Substitutions in a nanobody designed against Cas2

The target is the CRISPR-associated endoribonuclease Cas2 from Desulfurella.

Target sequence: MTKNYVVIYDITDSKNRYKIARFLFEYGIRTQYSVFEVEVKNSQFNKFIGLLGRKIKKPADKIYIYQLDKNNLKNIQRIGNYENSVIFDFFV

Starting nanobody, numbered sequentially along the chain: QVQLQESGGGLVQAGGSLRLSCAASGSDLISYATTWYRQAPGKQREWVATMFRSGLAIYASSVEGRFTLSRDNAKNTVYLQMNSLKPEDTAVYYCNLSRSSAMYWGQGTQVTVSS

Modelled complex:
């Protein structure tokens, strides 16, 4: 079984910001500069949280994870579009 | 090694429909999130729609209600059904597969919508 989340982060170091984005693309899609919409297996969630925490410098860096049920995620109202040109740099 | 074959693009009149296909070999699509992006001339590539591994699909606002993702596990293929096409949907459409430590791209298929 899986759950869905919106991940919002505020990370000061650009190298760590890149590492977080690269990691989060394994679970979902970036819908804003520092916002991902992801899906995580229930059995992997604690590991997912742990791996995220290891990529930031506390307490300055922040990651908030909002769980949404699948209907709420499907029904998000989206105004404007995010361009994802940066995604090509991950695998060049 | 995973390879992707996109197909189904072409020229269509405004208001028409097309179905894009992203067929995978070398691994099962069910293990990946599948995403369509598109890129119009002179613009940045933009997100269109994502199907998560669970089968849940989410859509960019510009295509919500007109485009529908589906997956055929037996054919190892994800489809993007595009209805009520508009000239602004004209772009090269790219299929992307992603999971832990892996991301794969197709070469793209051209969609042209005439007014």
């Amino acid at each position: 079984m899986t759950k869905n989340y919106v991940v919002i982060y505020d990370i000061t170091d650009s190298k760590n910001r890149y590492k977080i984005a690269r990691f989060l693309f394994e679970y979902g899609i970036r819908t804003q500069y520092s916002v991902f919409e992801v899906e995580v297996k229930n059995s992997q969630f604690n590991k997912f949280i742990g791996l995220l925490g290891r990529k930031i410098k506390k307490p300055a860096d922040k990651i908030y994870i909002y769980q949404l049920d699948k209907n709420n995620l499907k029904n998000i109202q989206r105004i404007g579009n995010y361009e994802n040109s940066v995604i090509f740099d991950f695998f060049v | 090694q995973v390879q992707l074959q996109e197909s189904g693009g072409g020229l269509v009149q405004a208001g028409g429909s097309l179905r894009l296909s992203c067929a995978a070999s070398g691994s099962d699509l069910i293990s990946y999130a599948t995403t369509w992006y598109r890129q119009a001339p002179g613009k940045q590539r933009e997100w269109v729609a994502t199907m998560f591994r669970s089968g849940l699909a989410i859509y960019a606002s510009s295509v919500e209600g007109r485009f529908t993702l589906s997956r055929d596990n037996a054919k190892n293929t994800v489809y993007l059904q595009m209805n009520s096409l508009k000239p602004e949907d004209t772009a090269v459409y790219y299929c992307n597969l992603s999971r832990s430590s892996a991301m794969y791209w197709g070469q793209g298929t051209q969609v042209t919508v005439s007014s």

All structures here are predictions, and each outcome comes from comparing computed interfaces rather than from measurement.

Q: Trial 1 makes S101M in the nanobody's CDR3. What does the longer side chain do?

A: Predicted affinity is lower. Serine has no steady contact with the target, while methionine reaches R22 on a target helix. An added contact is not necessarily an improvement, and the starting design remains the incumbent, the best design so far.

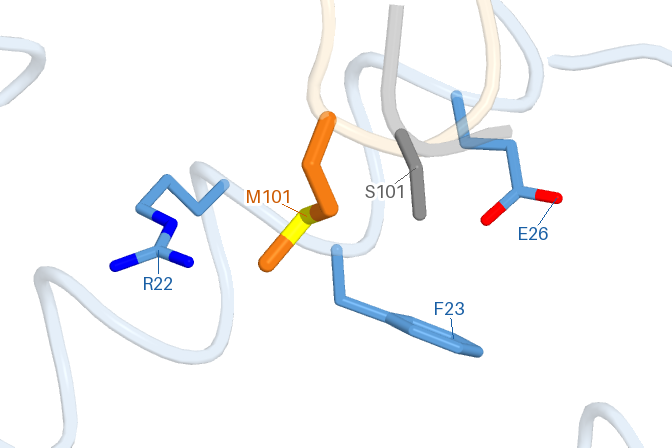
S101M near target R22, F23 and E26, with the old side chain in gray, the new one in orange and target residues in blue. Here and below, any dashes link polar atoms that lie close in one sampled model; the discussion ignores those that don't recur across predictions.

Q: Trial 2 moves to CDR2. How does R53Y fare?

A: Predicted affinity is essentially unchanged. Tyrosine removes a positive charge close to target K41 and keeps the backbone hydrogen bond to target E39. That bond needs no particular side chain, which may be why the swap matters little. The incumbent stays.

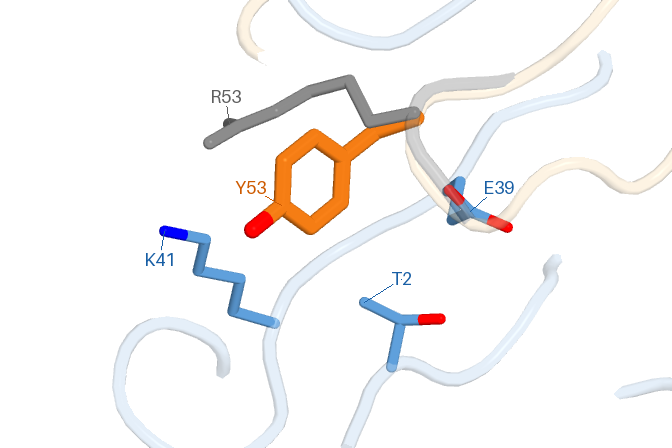
R53Y beside target T2, E39 and K41.

Q: What happens with A33I, in CDR1, in trial 3?

A: Predicted affinity is higher, and A33I is carried forward. Alanine has no steady partner, whereas isoleucine rests against target Y27 and G28, probably filling space that a methyl group leaves open. Elsewhere, nanobody W47 gains contact with target T31, and nanobody I58 with target E37.

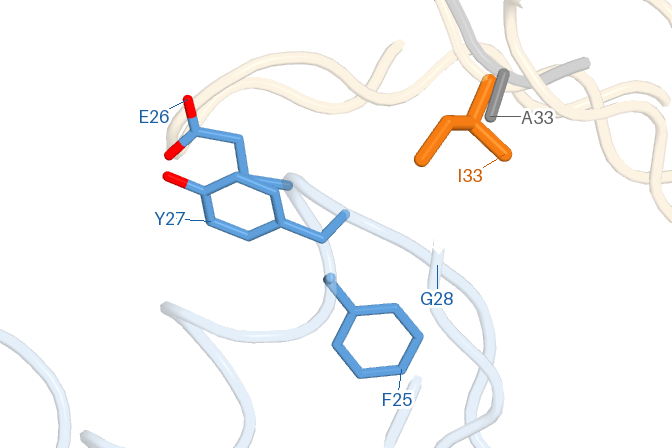
A33I with target F25, E26, Y27 and G28.

Q: Trial 4 combines S54F and L56A in CDR2 with S101M in CDR3. What is the result?

A: The trio has higher predicted affinity and joins the incumbent. F54 gives up serine's side-chain hydrogen bond to target E39 but keeps the backbone one, and its broad side chain lies against target T2, E39 and K41. Position 56 trades leucine's contact with target K74 for a backbone hydrogen bond to E39, and M101 meets target R22 and F90.

The pose also shifts. Nanobody R99 forms a salt bridge with target E26, and nanobody S100 bonds backbone to backbone with target F25, while some contacts disappear, including that of I33 with target Y27. No single substitution can take the credit, least of all S101M, which is unfavorable alone in the starting design.

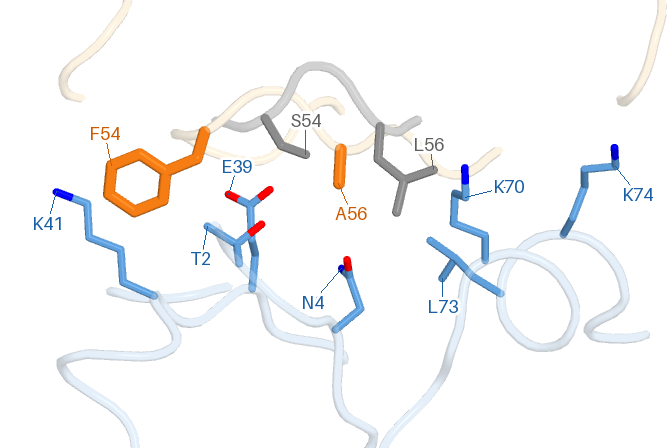
S54F and L56A among target T2, N4, E39, K41, K70, L73 and K74.

Q: Trial 5 pairs N96L with S100G, both in CDR3. How do they compare with the incumbent?

A: They give higher predicted affinity, and both are kept. Position 96 has no steady target contact before or after. G100 retains the backbone bond to target F25 but loses serine's contact with target E26, and nanobody R53 loses a hydrogen bond to the E26 backbone. The contacts do not explain the gain, though glycine's flexibility may let the loop sit with less strain.

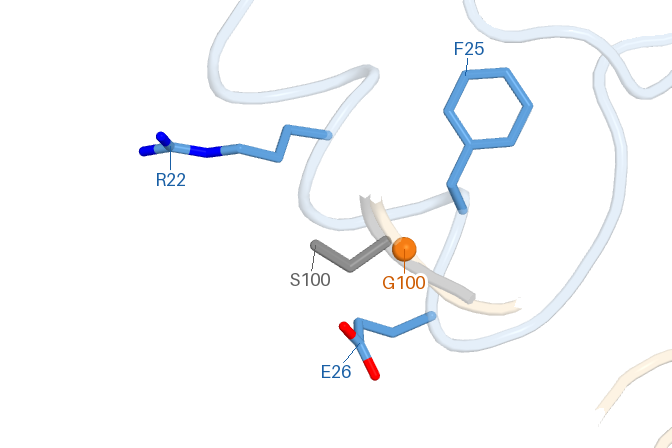
S100G next to target R22, F25 and E26.

Q: What do T35S in CDR1 and G100T in CDR3 do in trial 6?

A: Predicted affinity is lower, so neither is kept. Position 35 only grazes target I29 either way. T100 keeps the bond to target F25 and adds contact with target R22, and nanobody R53 gains a salt bridge with target E26. These additions do not account for the loss. A branched side chain may suit the loop poorly, but T35S could also contribute.

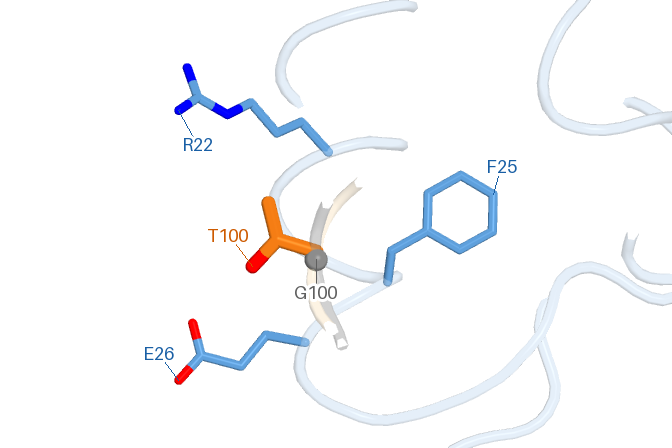
G100T with target R22, F25 and E26.

Q: Trial 7 introduces T35L in CDR1, with G55D and A56Y in CDR2. What follows?

A: Predicted affinity is far lower, and the incumbent stands. L35 has no steady contact, D55 makes a backbone hydrogen bond to target E39, and Y56 exchanges alanine's bond to E39 for contacts with target N4 and L73 and a hydrogen bond to target R78. Meanwhile, nanobody Y59 and S61 lose their hydrogen bonds to R78, and nanobody I58 leaves L73. The bulky tyrosine may be displacing its neighbors, although its effect is not isolated.

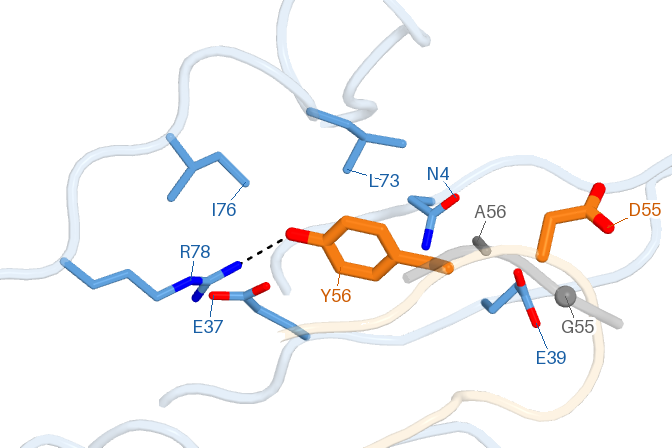
A56Y and G55D among target N4, E37, E39, L73, I76 and R78.

Q: Trial 8 restores two starting residues, through I33A and G100S, and adds A56T in CDR2. Where does that leave the design?

A: It has much lower predicted affinity and is dropped. A33 loses isoleucine's contact with target G28, while S100 keeps the bond to target F25. T56 adds hydrogen bonds to target N4 and E39, but nanobody R53 loses its backbone bond to E39, and nanobody Y59 and S61 again release target R78. Undoing the favorable A33I plausibly explains part of the drop.

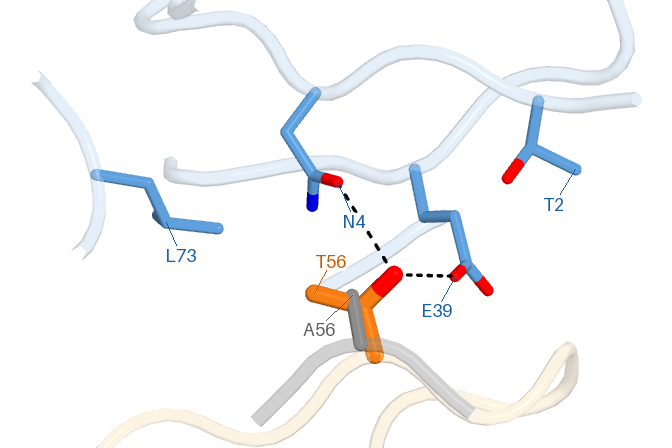
A56T near target T2, N4, E39 and L73.

Q: How does trial 9 turn out, with I33H in CDR1 and F52V and A57V in CDR2?

A: Predicted affinity is far lower, and nothing is carried forward. H33 forms hydrogen bonds to the target backbone at F25 and G28, and V57 has no steady partner. The F52 ring lies across target G28, E37, V38 and E39, whereas valine only skims the surface. Nanobody R53 and F54 also lose their backbone bonds to E39, suggesting that the ring helps seat CDR2 on this target strand.

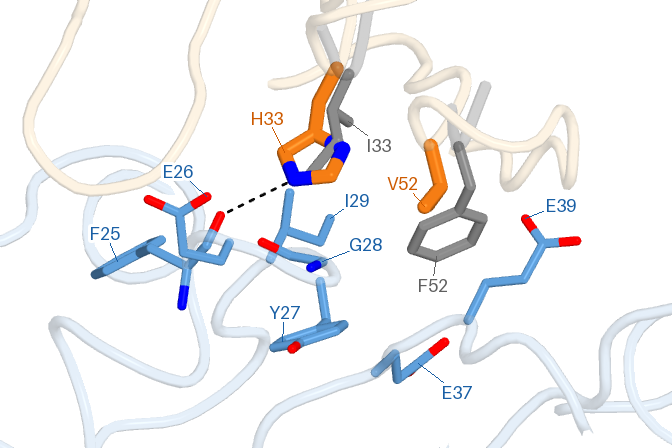
F52V and I33H with target F25 through I29, E37 and E39.

Q: Trial 10 tries T35Y in CDR1 alongside R53M and A57P in CDR2. What is their effect?

A: The variant is discarded with far lower predicted affinity. In the incumbent, T35 and A57 lightly brush target I29 and L73, respectively, and the R53 backbone bonds to target E39. The variant cannot be placed reliably on the target, so its contacts are unknown. Proline could distort CDR2, or tyrosine could crowd position 35.

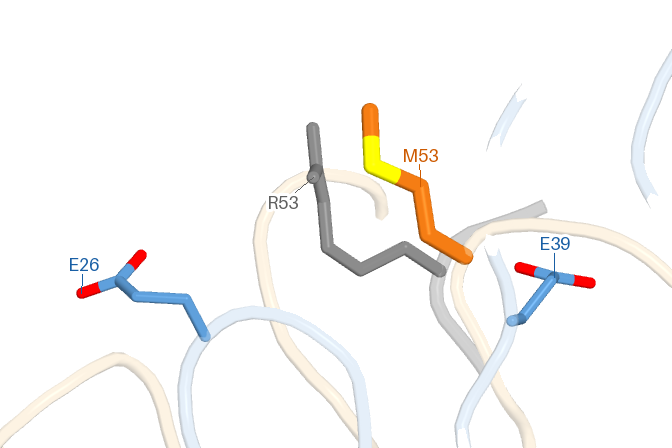
R53M near target E26 and E39, with the variant overlaid on the incumbent's pose.

Q: Trial 11 reverses a charge in CDR3. What does R99E do?

A: It leaves predicted affinity lower, so arginine stays. R99 lies against target E26 and forms a salt bridge with it, while glutamate hardly reaches that residue. Nanobody G100 also loses its backbone bond to target F25, although M101 gains contact there. Replacing an attractive charge pair with a repulsive one is the likely cause.

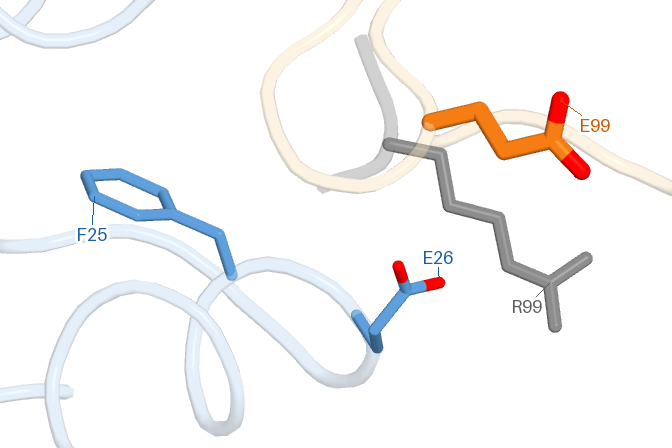
R99E beside target F25 and E26.

Q: In trial 12, A57D and I58F in CDR2 accompany L96T in CDR3. How do they fare?

A: Predicted affinity is much lower, and the incumbent holds. Neither D57 nor T96 has a steady target contact. I58 fits against target I29, L73 and R78, but phenylalanine misses L73. Nanobody I33 and F52 gain contact with I29, yet the hydrogen bonds from nanobody R53 to target E39, and from Y59 and S61 to target R78, disappear. The rigid ring may fit this patch less well than isoleucine does.

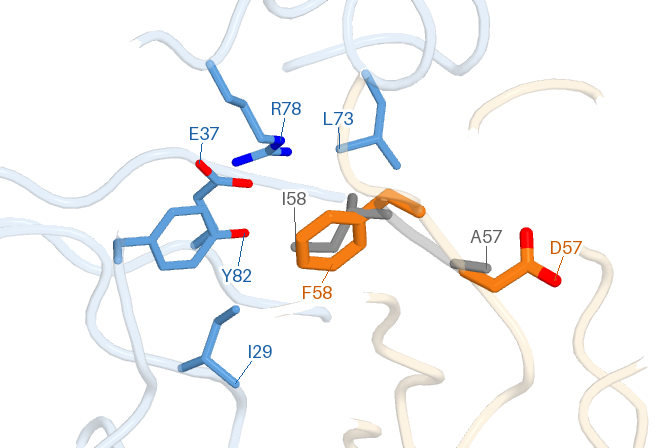
I58F and A57D among target I29, E37, L73, R78 and Y82.

Q: Trial 13 makes one substitution in CDR2, G55L. What happens?

A: Predicted affinity is far lower, and glycine is retained. G55 makes only glancing contact with target E39, yet with leucine no dependable arrangement of the complex emerges. Glycine probably permits a backbone turn or a close approach that leucine cannot, so a residue can matter while hardly touching the target.

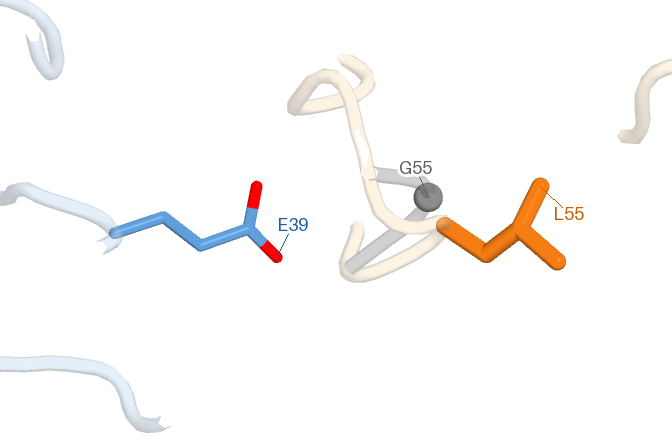
G55L with target E39.

Q: Trial 14 repeats I33A and G100S, this time with A56F in CDR2. What is the outcome?

A: Much lower predicted affinity rules the set out. The incumbent uses I33 to contact target G28, and A56 and G100 for backbone bonds to target E39 and F25. The variant's placement is too uncertain to compare contacts. Trial 8 differs only in having threonine at 56 and still yields a defined complex, which hints that a ring is harder to accommodate there.

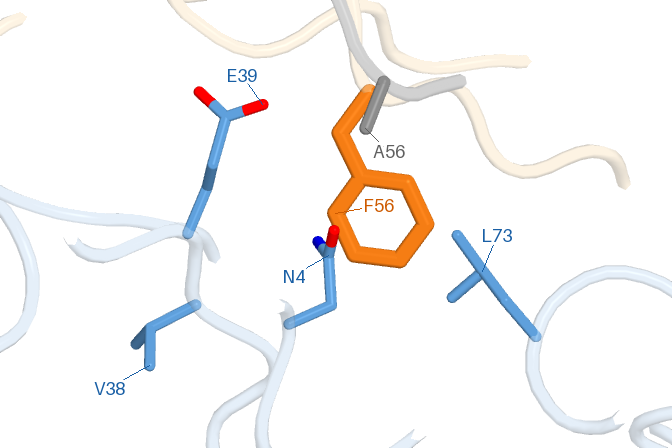
A56F near target N4, V38, E39 and L73, with the variant overlaid on the incumbent's pose.

Q: What does G100N, alone in CDR3, do in trial 15?

A: Predicted affinity is lower, so G100 stays. Both residues make the same backbone bond to target F25, and the contacts offer no explanation. The result does isolate a preference for glycine over asparagine, consistent with the idea from trials 5 and 6 that this loop benefits from flexibility.

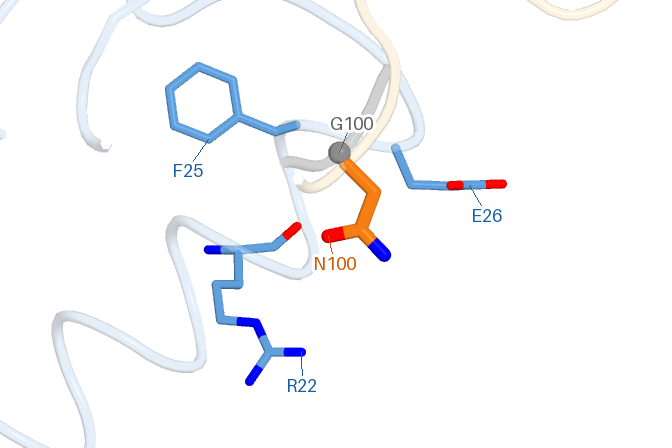
G100N next to target R22, F25 and E26.

Q: Trial 16 combines F52H and F54T in CDR2 with G100D in CDR3. How does it compare?

A: Its predicted affinity is far lower, and the incumbent is unchanged. The two phenylalanines cover the target strands around E39, and G100 bonds to target F25, but the variant has no trustworthy position from which to read new contacts. Losing nonpolar surface and bringing a negative charge near target E26 are both plausible costs that this trial cannot separate.

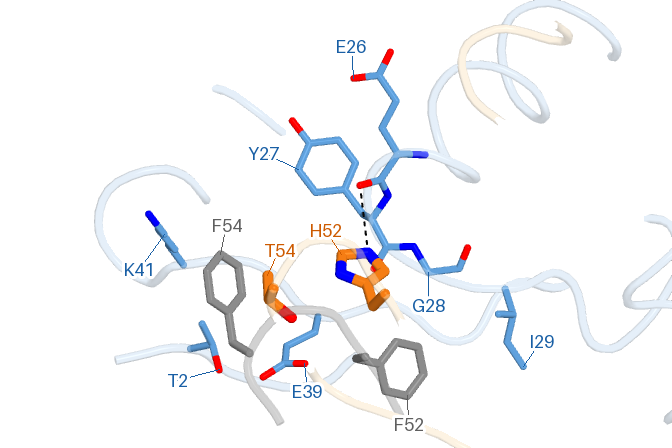
F52H and F54T near target T2, E26 through I29, E39 and K41.

The best design overall is the one from trial 5, carrying A33I, S54F, L56A, N96L, S100G and S101M. Its predicted affinity is far higher than that of the starting nanobody, and its interface is modelled with confidence.

Final nanobody: QVQLQESGGGLVQAGGSLRLSCAASGSDLISYITTWYRQAPGKQREWVATMFRFGAAIYASSVEGRFTLSRDNAKNTVYLQMNSLKPEDTAVYYCLLSRGMAMYWGQGTQVTVSS

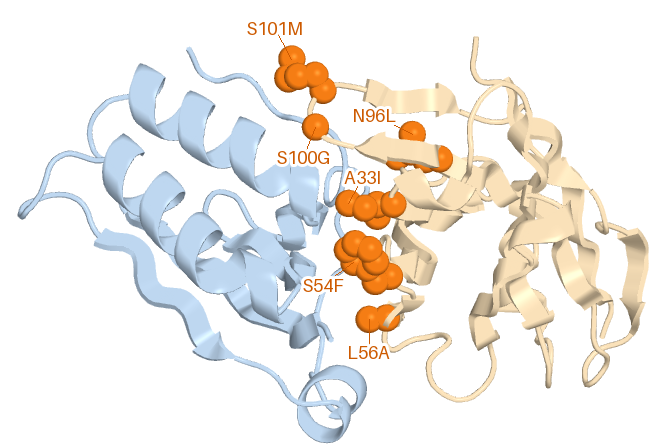
The whole final complex, with the target in pale blue, the nanobody in pale orange and side chains that differ from the start as orange spheres.

Against this target, the predictions favor a CDR2 that combines nonpolar side chains with backbone hydrogen bonds. Nanobody F52 and F54 cover the strands around target E39, while the backbones of R53, F54 and A56 bond to it. Glycine at 55 and a small residue at 56 appear to support that fit. Nanobody I58 supplies an aliphatic contact with target I29, L73 and R78, and nanobody W47, Y59 and S61 also engage R78.

In CDR1, the predictions favor isoleucine at 33, against target G28, the only gain traced to a single substitution. In CDR3, they favor a positive charge at 99 opposite target E26 and glycine at 100 bonded to the target F25 backbone. L96 and M101 are retained without evidence that either helps alone.

The clearest things to avoid are leucine at 55, glutamate at 99 and asparagine at 100. Combinations that replace F52 or put rings at 56 or 58 also fare poorly, though the blame there is shared. Several such variants add contacts while breaking hydrogen bonds to target E39 or R78, so the predictions favor preserving those bonds over reaching for new ones.